# Side-chain swaps in a minibinder against a Planctomycetia phosphatase-domain protein

The target was a tyrosine specific protein phosphatases domain-containing protein from Planctomycetia.

Target sequence: MRHIDRRALWIGTARDARDMRAVLDAGIEAVVDLAKMCEPVQPTRELVYLRYPLVDGAGNPPWLIGTAAHAVADLLRRGVPTLVACDGGMSRSVVIAAIAVWHDAPDVSPDEHLRRIAANGPADVQPTLWAEVKQHACSASGAGYQRSE

Starting minibinder: MKTKFEFEIKKKKKKNSFKIIIEDIPELGGIIITIDSPDYYVKMWVPKDPEMIKFMIEQLKELIKLIEKYDEE

Modelled complex:
């Protein structure tokens, strides 16, 4: 797993999320698990665990994308050290981390946040997933596109 | 003793219907919430700390709000 900037945020793999010694040694207090094809992690007394299983590509339910992004953004706002994990640590975790960081620093575009996170480690982001994440998780409620009634 | 609550929430679109399962597991000192939907299982676990329980409730409220938003009509 890898640390994101100076934030209390890590991204990694499903294997990282199951390496409890490494998780606890890093001071992580929450795991947000996006791995759809892995069994849920066994709960422990030490960790908050949230599972929002995402497909690495198009077709995720918008409510699932939005809920996952909201959860990570909320944990960041609370200063809770968080690991965001997917199966490979290269796409789903990257895009959700990018949007959560964007909520914390919205004067930088979502695409620029993604570029910065992707430049600092392993990344192979699925473009269709990123498009849907921006569509469903960038708007503060009511801040989205205005359309005629 | 273990406590379990189940609720079924039916929506206009069957794919948006879901079951909420809430479990208190005393040996772990925490609360599990499971959202059982046709294609996806969401799971939340927090320790029984008042601030973490409030956090869990906020996540559940947001999830329900978003499901309703996308259930159309």
């Amino acid at each position: 797993m890898r640390h994101i900037d100076r934030r209390a945020l890590w991204i990694g793999t499903a294997r990282d999320a199951r390496d409890m010694r490494a998780v606890l040694d890093a001071g992580i207090e929450a795991v947000v698990d996006l791995a759809k094809m892995c069994e849920p992690v066994q709960p422990t007394r030490e960790l908050v665990y949230l599972r929002y299983p995402l497909v690495d590509g198009a077709g995720n339910p918008p409510w699932l994308i939005g809920t996952a992004a909201h959860a990570v953004a909320d944990l960041l706002r609370r200063g809770v050290p968080t690991l965001v994990a997917c199966d490979g640590g290269m796409s789903r975790s990257v895009v959700i981390a990018a949007i959560a960081v964007w909520h914390d620093a919205p004067d930088v575009s979502p695409d620029e946040h993604l570029r910065r996170i992707a430049a600092n480690g392993p990344a192979d982001v699925q473009p269709t997933l990123w498009a849907e994440v921006k569509q469903h998780a960038c708007s503060a409620s009511g801040a989205g596109y205005q359309r005629s009634e | 003793m273990k406590t379990k609550f189940e609720f079924e929430i039916k929506k206009k679109k069957k794919k948006n219907s879901f079951k909420i399962i809430i479990e208190d597991i005393p040996e772990l000192g925490g609360i599990i919430i499971t959202i059982d939907s046709p294609d996806y299982y969401v799971k939340m676990w927090v320790p029984k700390d008042p601030e973490m329980i409030k956090f869990m409730i906020e996540q559940l409220k947001e999830l329900i709000k978003l499901i309703e938003k996308y259930d159309e009509e």

Every structure and outcome here came from a computer prediction, and none was measured at the bench.

## Round 1: W45I/Y70M

We began with swaps at two aromatic binder residues. W45, on the fourth strand, lay against target P43, T44 and Y49 and hydrogen-bonded to the backbone of T44 and L47. Y70, on the helix, touched target P62 and W63 and hydrogen-bonded to H136.

Predicted affinity was lower, so the starting design remained the baseline. I45 kept its backbone pairing with target Y49 but lost T44 and L47, while M70 reached only target W63. Removing either ring, along with its hydrogen bonding, could have been responsible.

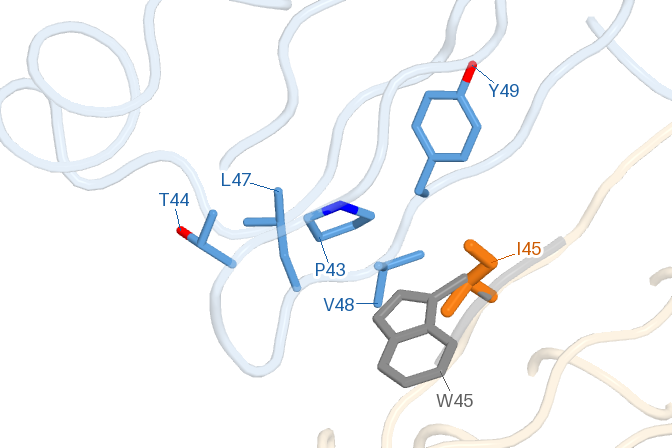
W45I beside target P43, T44, L47 and Y49, with the old side chain gray, the new one orange and target residues blue. Dashes in these pictures mark polar contacts in a single prediction; a bond that most other predictions lack is treated as absent in the text.

## Round 2: E27Q

Binder E27, in a loop, made a hydrogen bond to target R45 that involved backbone. With glutamine there, predicted affinity was essentially unchanged, and the baseline stood. The bond survived, suggesting it had little need of a negative charge.

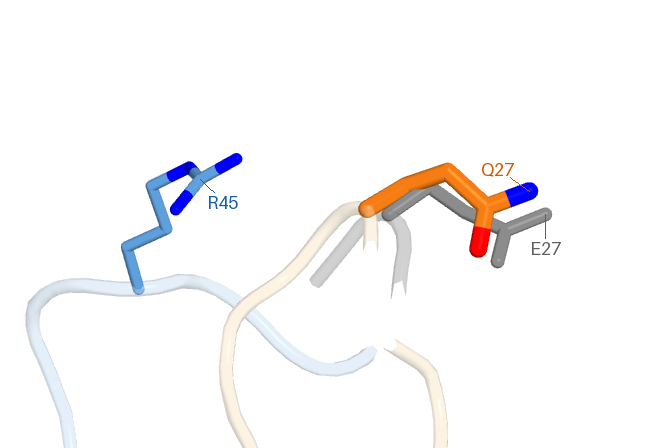
E27Q next to target R45.

## Round 3: E51L/L66V

On the binder's helix, E51 only grazed target R78, while L66 rested against target W63 and G66.

The pair made a far poorer predicted binder and was dropped. L51 found no lasting partner, V66 lost target G66, and binder W45 rearranged its contacts. Valine is shorter than leucine and branches close to the backbone, which suits helices poorly. That may have mattered, though E51L could have shared the blame.

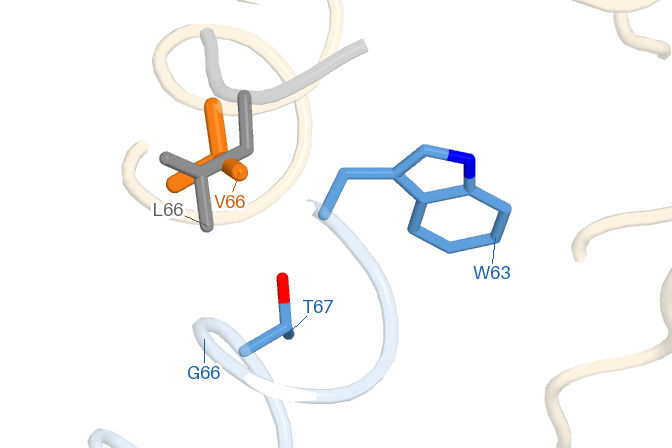
L66V with target W63, G66 and T67.

## Round 4: K43I

Binder K43, on the fourth strand, touched target P40 and paired backbone to backbone with target R51.

Predicted affinity was higher, and K43I entered the baseline. Isoleucine kept those interactions and added packing against target Y49 and R51. A branched hydrocarbon is at home on a strand, and it probably covered the tyrosine ring and arginine stem better, without bringing a positive charge near that arginine.

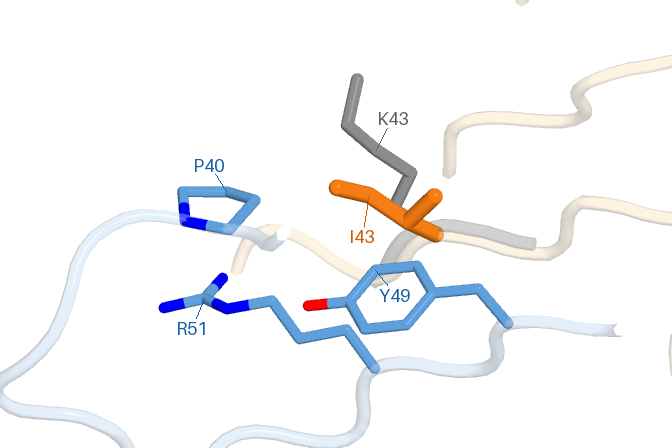
K43I among target P40, Y49 and R51.

## Round 5: P47E/L66I

Binder P47, on the fourth strand, now sat against target V48, and binder L66 still met target W63 and G66.

This time predicted affinity was much lower, and neither swap was kept. E47 left target V48 and merely brushed R45. I66 retained leucine's partners and added target A140, but binder Y70 lost target W63 and binder M52 lost target V48. Plausible causes were a charge replacing a hydrophobic contact, or another beta-branched residue in the helix.

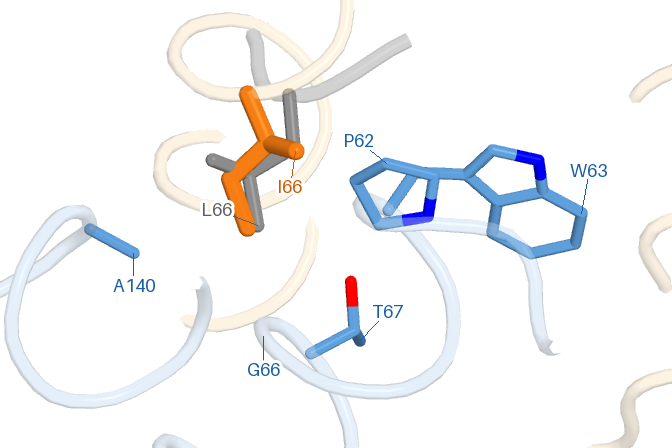
L66I with target P62, W63, G66, T67 and A140.

## Round 6: G30I/Y40S

Binder G30, on the third strand, had no stable contact with the target. Binder Y40, on the fourth, leaned on target P61 and L64.

The result was a better predicted binder, and both swaps joined K43I in the baseline. I30 reached target P43 and R45, and the small S40 met target W63. Binder Y41 gained contact with target P53, although the binder's loop hydrogen bonds to target R45 and K36 disappeared. Filling the space above the glycine may have helped, as may trimming the tyrosine; their shares could not be separated.

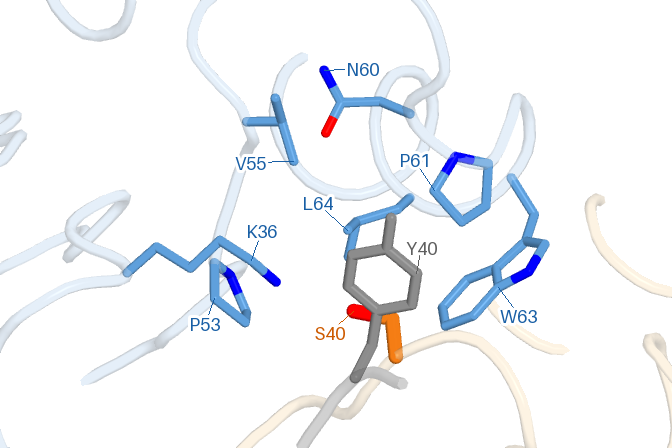
Y40S near target K36, P53, P61, W63 and L64.

## Round 7: S37F

Binder S37, on the third strand, was just within reach of target W63. Phenylalanine gave neither a better nor a poorer predicted binder, and serine stayed. The new ring did settle against target W63, but binder S40 and V42 lost touch with it, so the swap apparently just traded contacts.

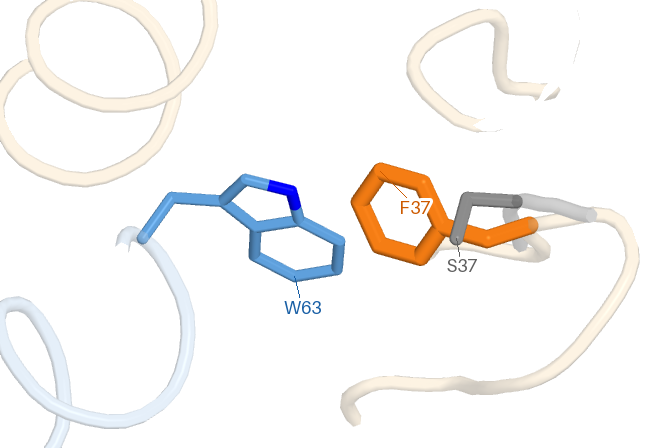
S37F beside target W63.

## Round 8: E62Q

On the binder's helix, E62 lay against target H70. Predicted affinity held level, leaving the baseline as it was. Glutamine made the same contact, which suggested that the charge was dispensable.

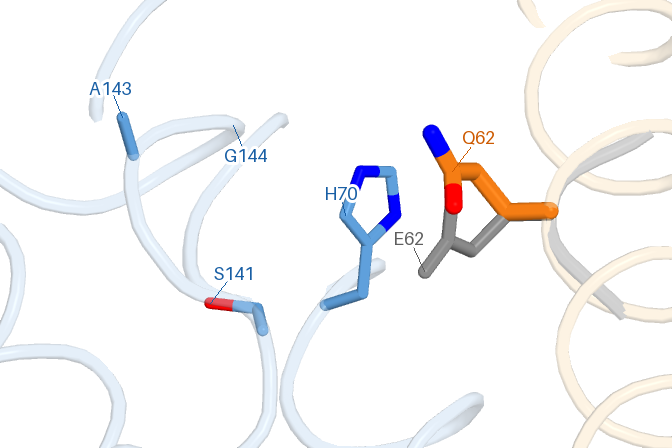
E62Q with target H70, S141, A143 and G144.

## Round 9: W45Y

By now binder W45 spread across target V41, P43, T44, L47 and Y49. The tyrosine version was a comparable predicted binder and was not adopted. It kept only target P43 and Y49, including the backbone pairing with Y49. A smaller ring covering that core seemed sufficient.

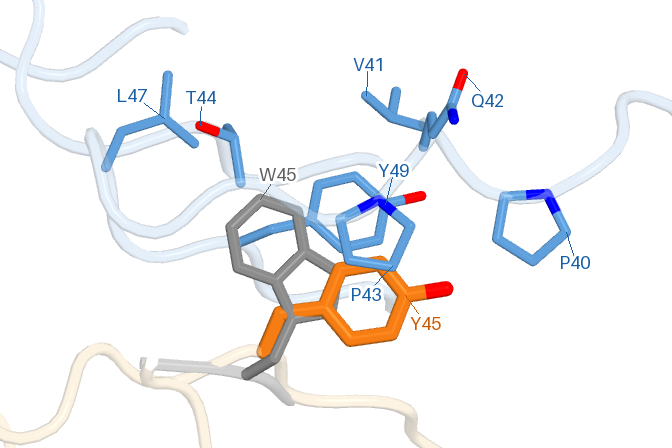
W45Y with target V41, P43, T44, L47 and Y49.

## Round 10: E58R

Binder E58, on the helix, formed a salt bridge with target R78 while sitting near the like-charged target D74.

Reversing the charge hardly moved predicted affinity, and the baseline kept glutamate. R58 bridged to target D74 and now lay close to the positive R78. With opposite charges side by side on the target, either choice probably bought an attraction at the price of a repulsion.

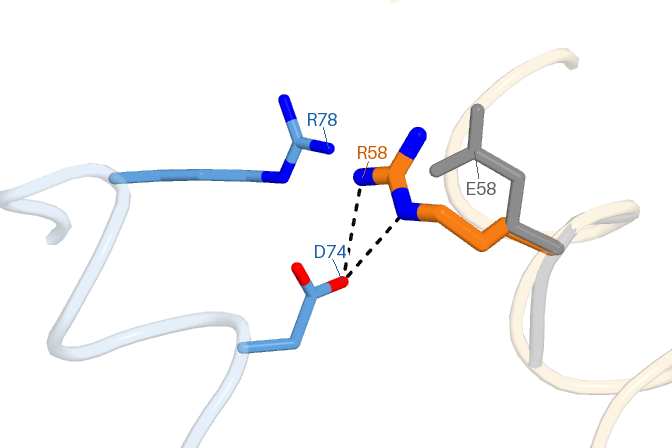
E58R with target D74 and R78.

## Round 11: Y41Q

Binder Y41, on the fourth strand, hydrogen-bonded to target R51 and rested on target P53. Predicted affinity stayed about the same, as did the baseline. Glutamine only skimmed those residues, so the tyrosine's contacts were perhaps worth less than they looked.

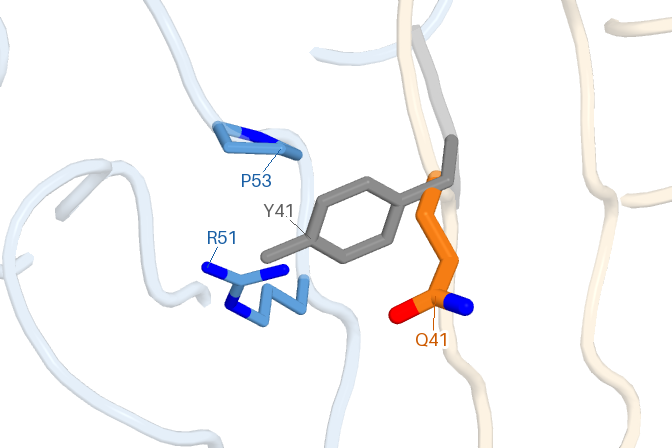
Y41Q next to target R51 and P53.

## Round 12: E62K

We returned to binder E62, the neighbor of target H70. Lysine made no real difference to predicted affinity and was not carried forward. It gave up H70 for a salt bridge with target D74, but also approached the positive target R77, which may have canceled any benefit.

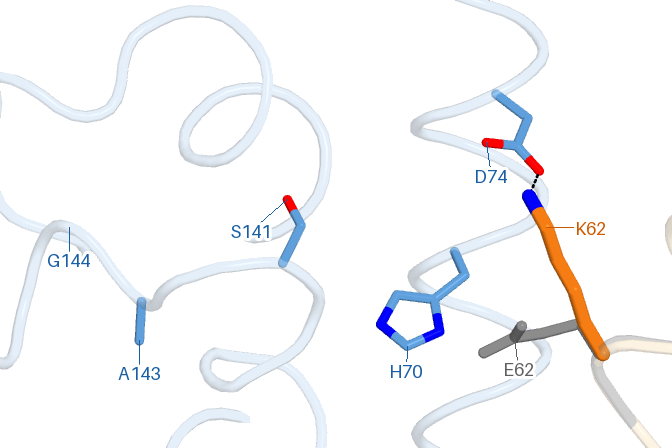
E62K with target H70, D74 and S141.

## Round 13: E62Y/L66Q

These swaps lay a helical turn apart. Binder E62 touched target H70, and binder L66 touched target W63, G66 and T67.

Together they gave a similar predicted binder, so the baseline held. Y62 covered target T67 as well as H70, while Q66 kept only target W63. The tyrosine may have compensated, or helix-friendly glutamine may simply have been acceptable. Either way, lost contact alone was a weak explanation for round 3.

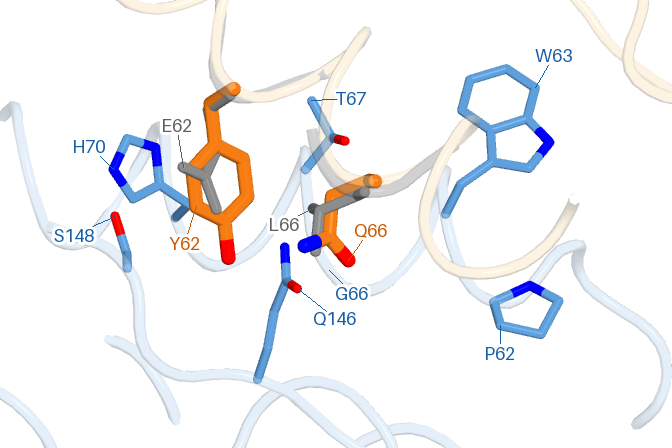
E62Y/L66Q with target W63, G66, T67 and H70.

## Round 14: I30L/L63V

Binder I30 met target P43 and R45, and binder L63, on the helix, met target W63 and T67. Predicted affinity showed little change, and both swaps were set aside. L30 kept its partners and added target T44, while V63 preserved leucine's contacts. Both sites seemed to accept another aliphatic shape, even a beta-branched one at this point on the helix.

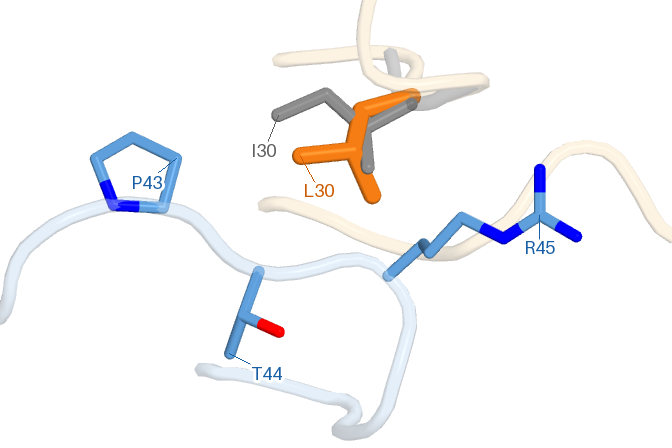
I30L against target P43, T44 and R45.

## Round 15: V46T

Binder V46, on the fourth strand, touched target V48. Threonine left predicted affinity where it was, and valine remained. T46 made only faint contact, but binder P47 and M52 closed onto target V48, possibly making up the difference.

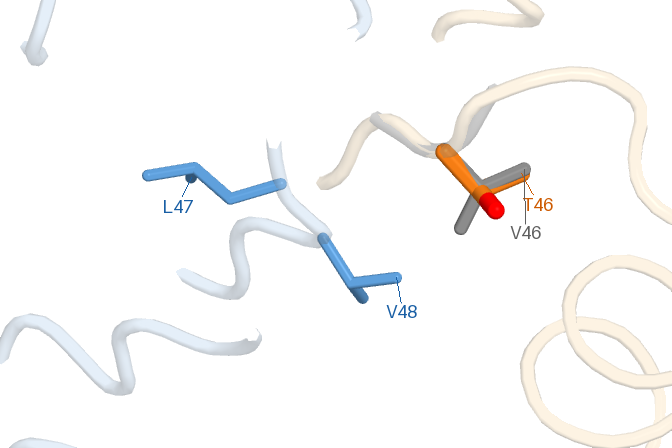
V46T beside target L47 and V48.

## Round 16: L63E/K69M

Both positions were on the binder's helix: L63 nestled against target W63 and T67, whereas K69 had no regular target partner.

This was a much poorer predicted binder, and the baseline was retained. E63 lost target T67, and M69 still made no steady contact. On the strands, binder I30 lost target P43, and binder Y41 lost target R51 and P53. A carboxylate in a hydrophobic patch was the likelier cause, given that valine had been tolerated, but K69M was never tested alone.

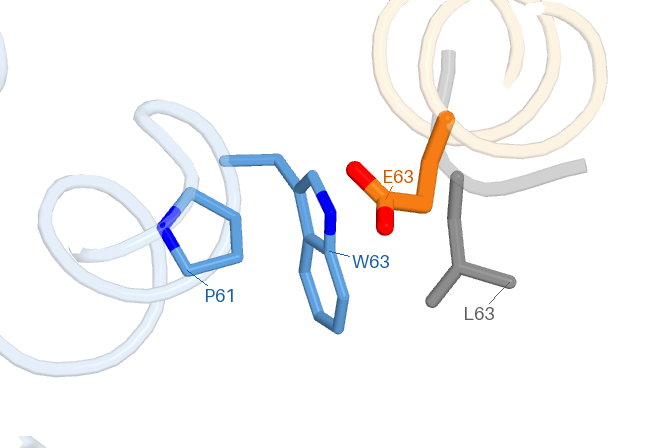
L63E near target P61 and W63, with the old binder laid onto the new pose.

## Round 17: W45F/M52N

Binder W45 spanned target V41, P43, T44, L47 and Y49, while binder M52, on the helix, scarcely reached target V48. Predicted affinity was comparable, and the baseline did not change. F45 kept tryptophan's partners and added target Q42, and N52 remained marginal. As with tyrosine, a flat aromatic face appeared to be enough.

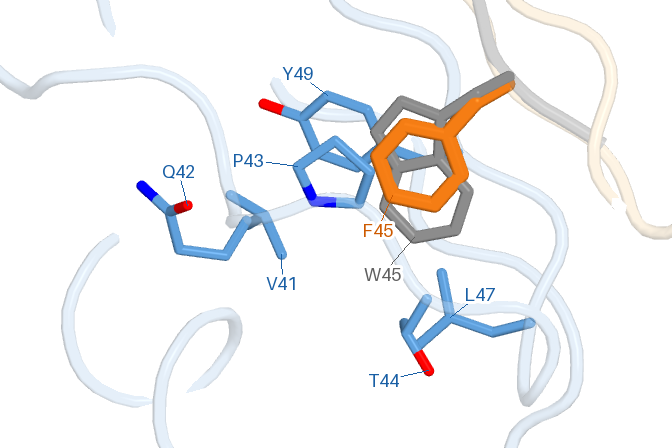
W45F with target V41, Q42, P43, T44, L47 and Y49.

## Round 18: Q59G

Binder Q59, in the middle of the helix, lay against target A71 and hydrogen-bonded to target D74.

With glycine, predicted affinity was far lower, and the swap was discarded. The variant could not be placed reliably on the target, so its contacts were unknown. Losing the side chain presumably removed both packing and hydrogen bonding, and glycine may also have loosened the helix.

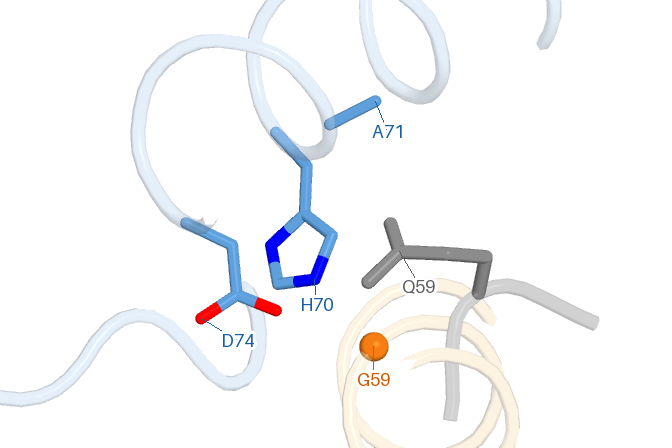
Q59G near target H70, A71 and D74, with the variant laid onto the earlier design's pose.

## What the predictions favored

The best design, reached in round 6, carried G30I/Y40S/K43I. It was a far better predicted binder than the start, and its interface was modeled with confidence.

Final sequence: MKTKFEFEIKKKKKKNSFKIIIEDIPELGIIIITIDSPDSYVIMWVPKDPEMIKFMIEQLKELIKLIEKYDEE

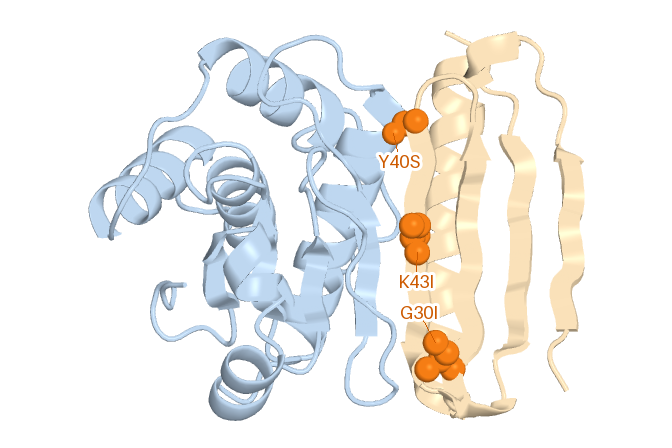
The final complex, with the target pale blue, the binder pale orange and side chains that differ from the start as orange spheres.

The predictions favored a binder strand paired with the target's strand, through backbone bonds from binder 43 to target R51 and binder 45 to target Y49. Isoleucine was preferred to lysine at binder 43, the only gain traced to a single swap. Binder 45 accepted any of the aromatic rings tried. An aliphatic residue at binder 30, over target P43 and R45, was favored in combination with serine at binder 40.

On the binder's helix, the predictions favored keeping Q59 against target A71 and D74, and a hydrophobic residue at 63 against target W63 and T67. Binder L66 and Y70 also gathered around target W63, while binder F55, never varied, covered target V48, L50 and L75. Binder 58 and 62 took either charge, and new salt bridges there brought no predicted gain.

The clearest thing to avoid was glycine at binder 59. The other warnings came from paired swaps and were less certain: glutamate at binder 47 or 63, valine or isoleucine at 66, and giving up the rings at 45 and 70 together.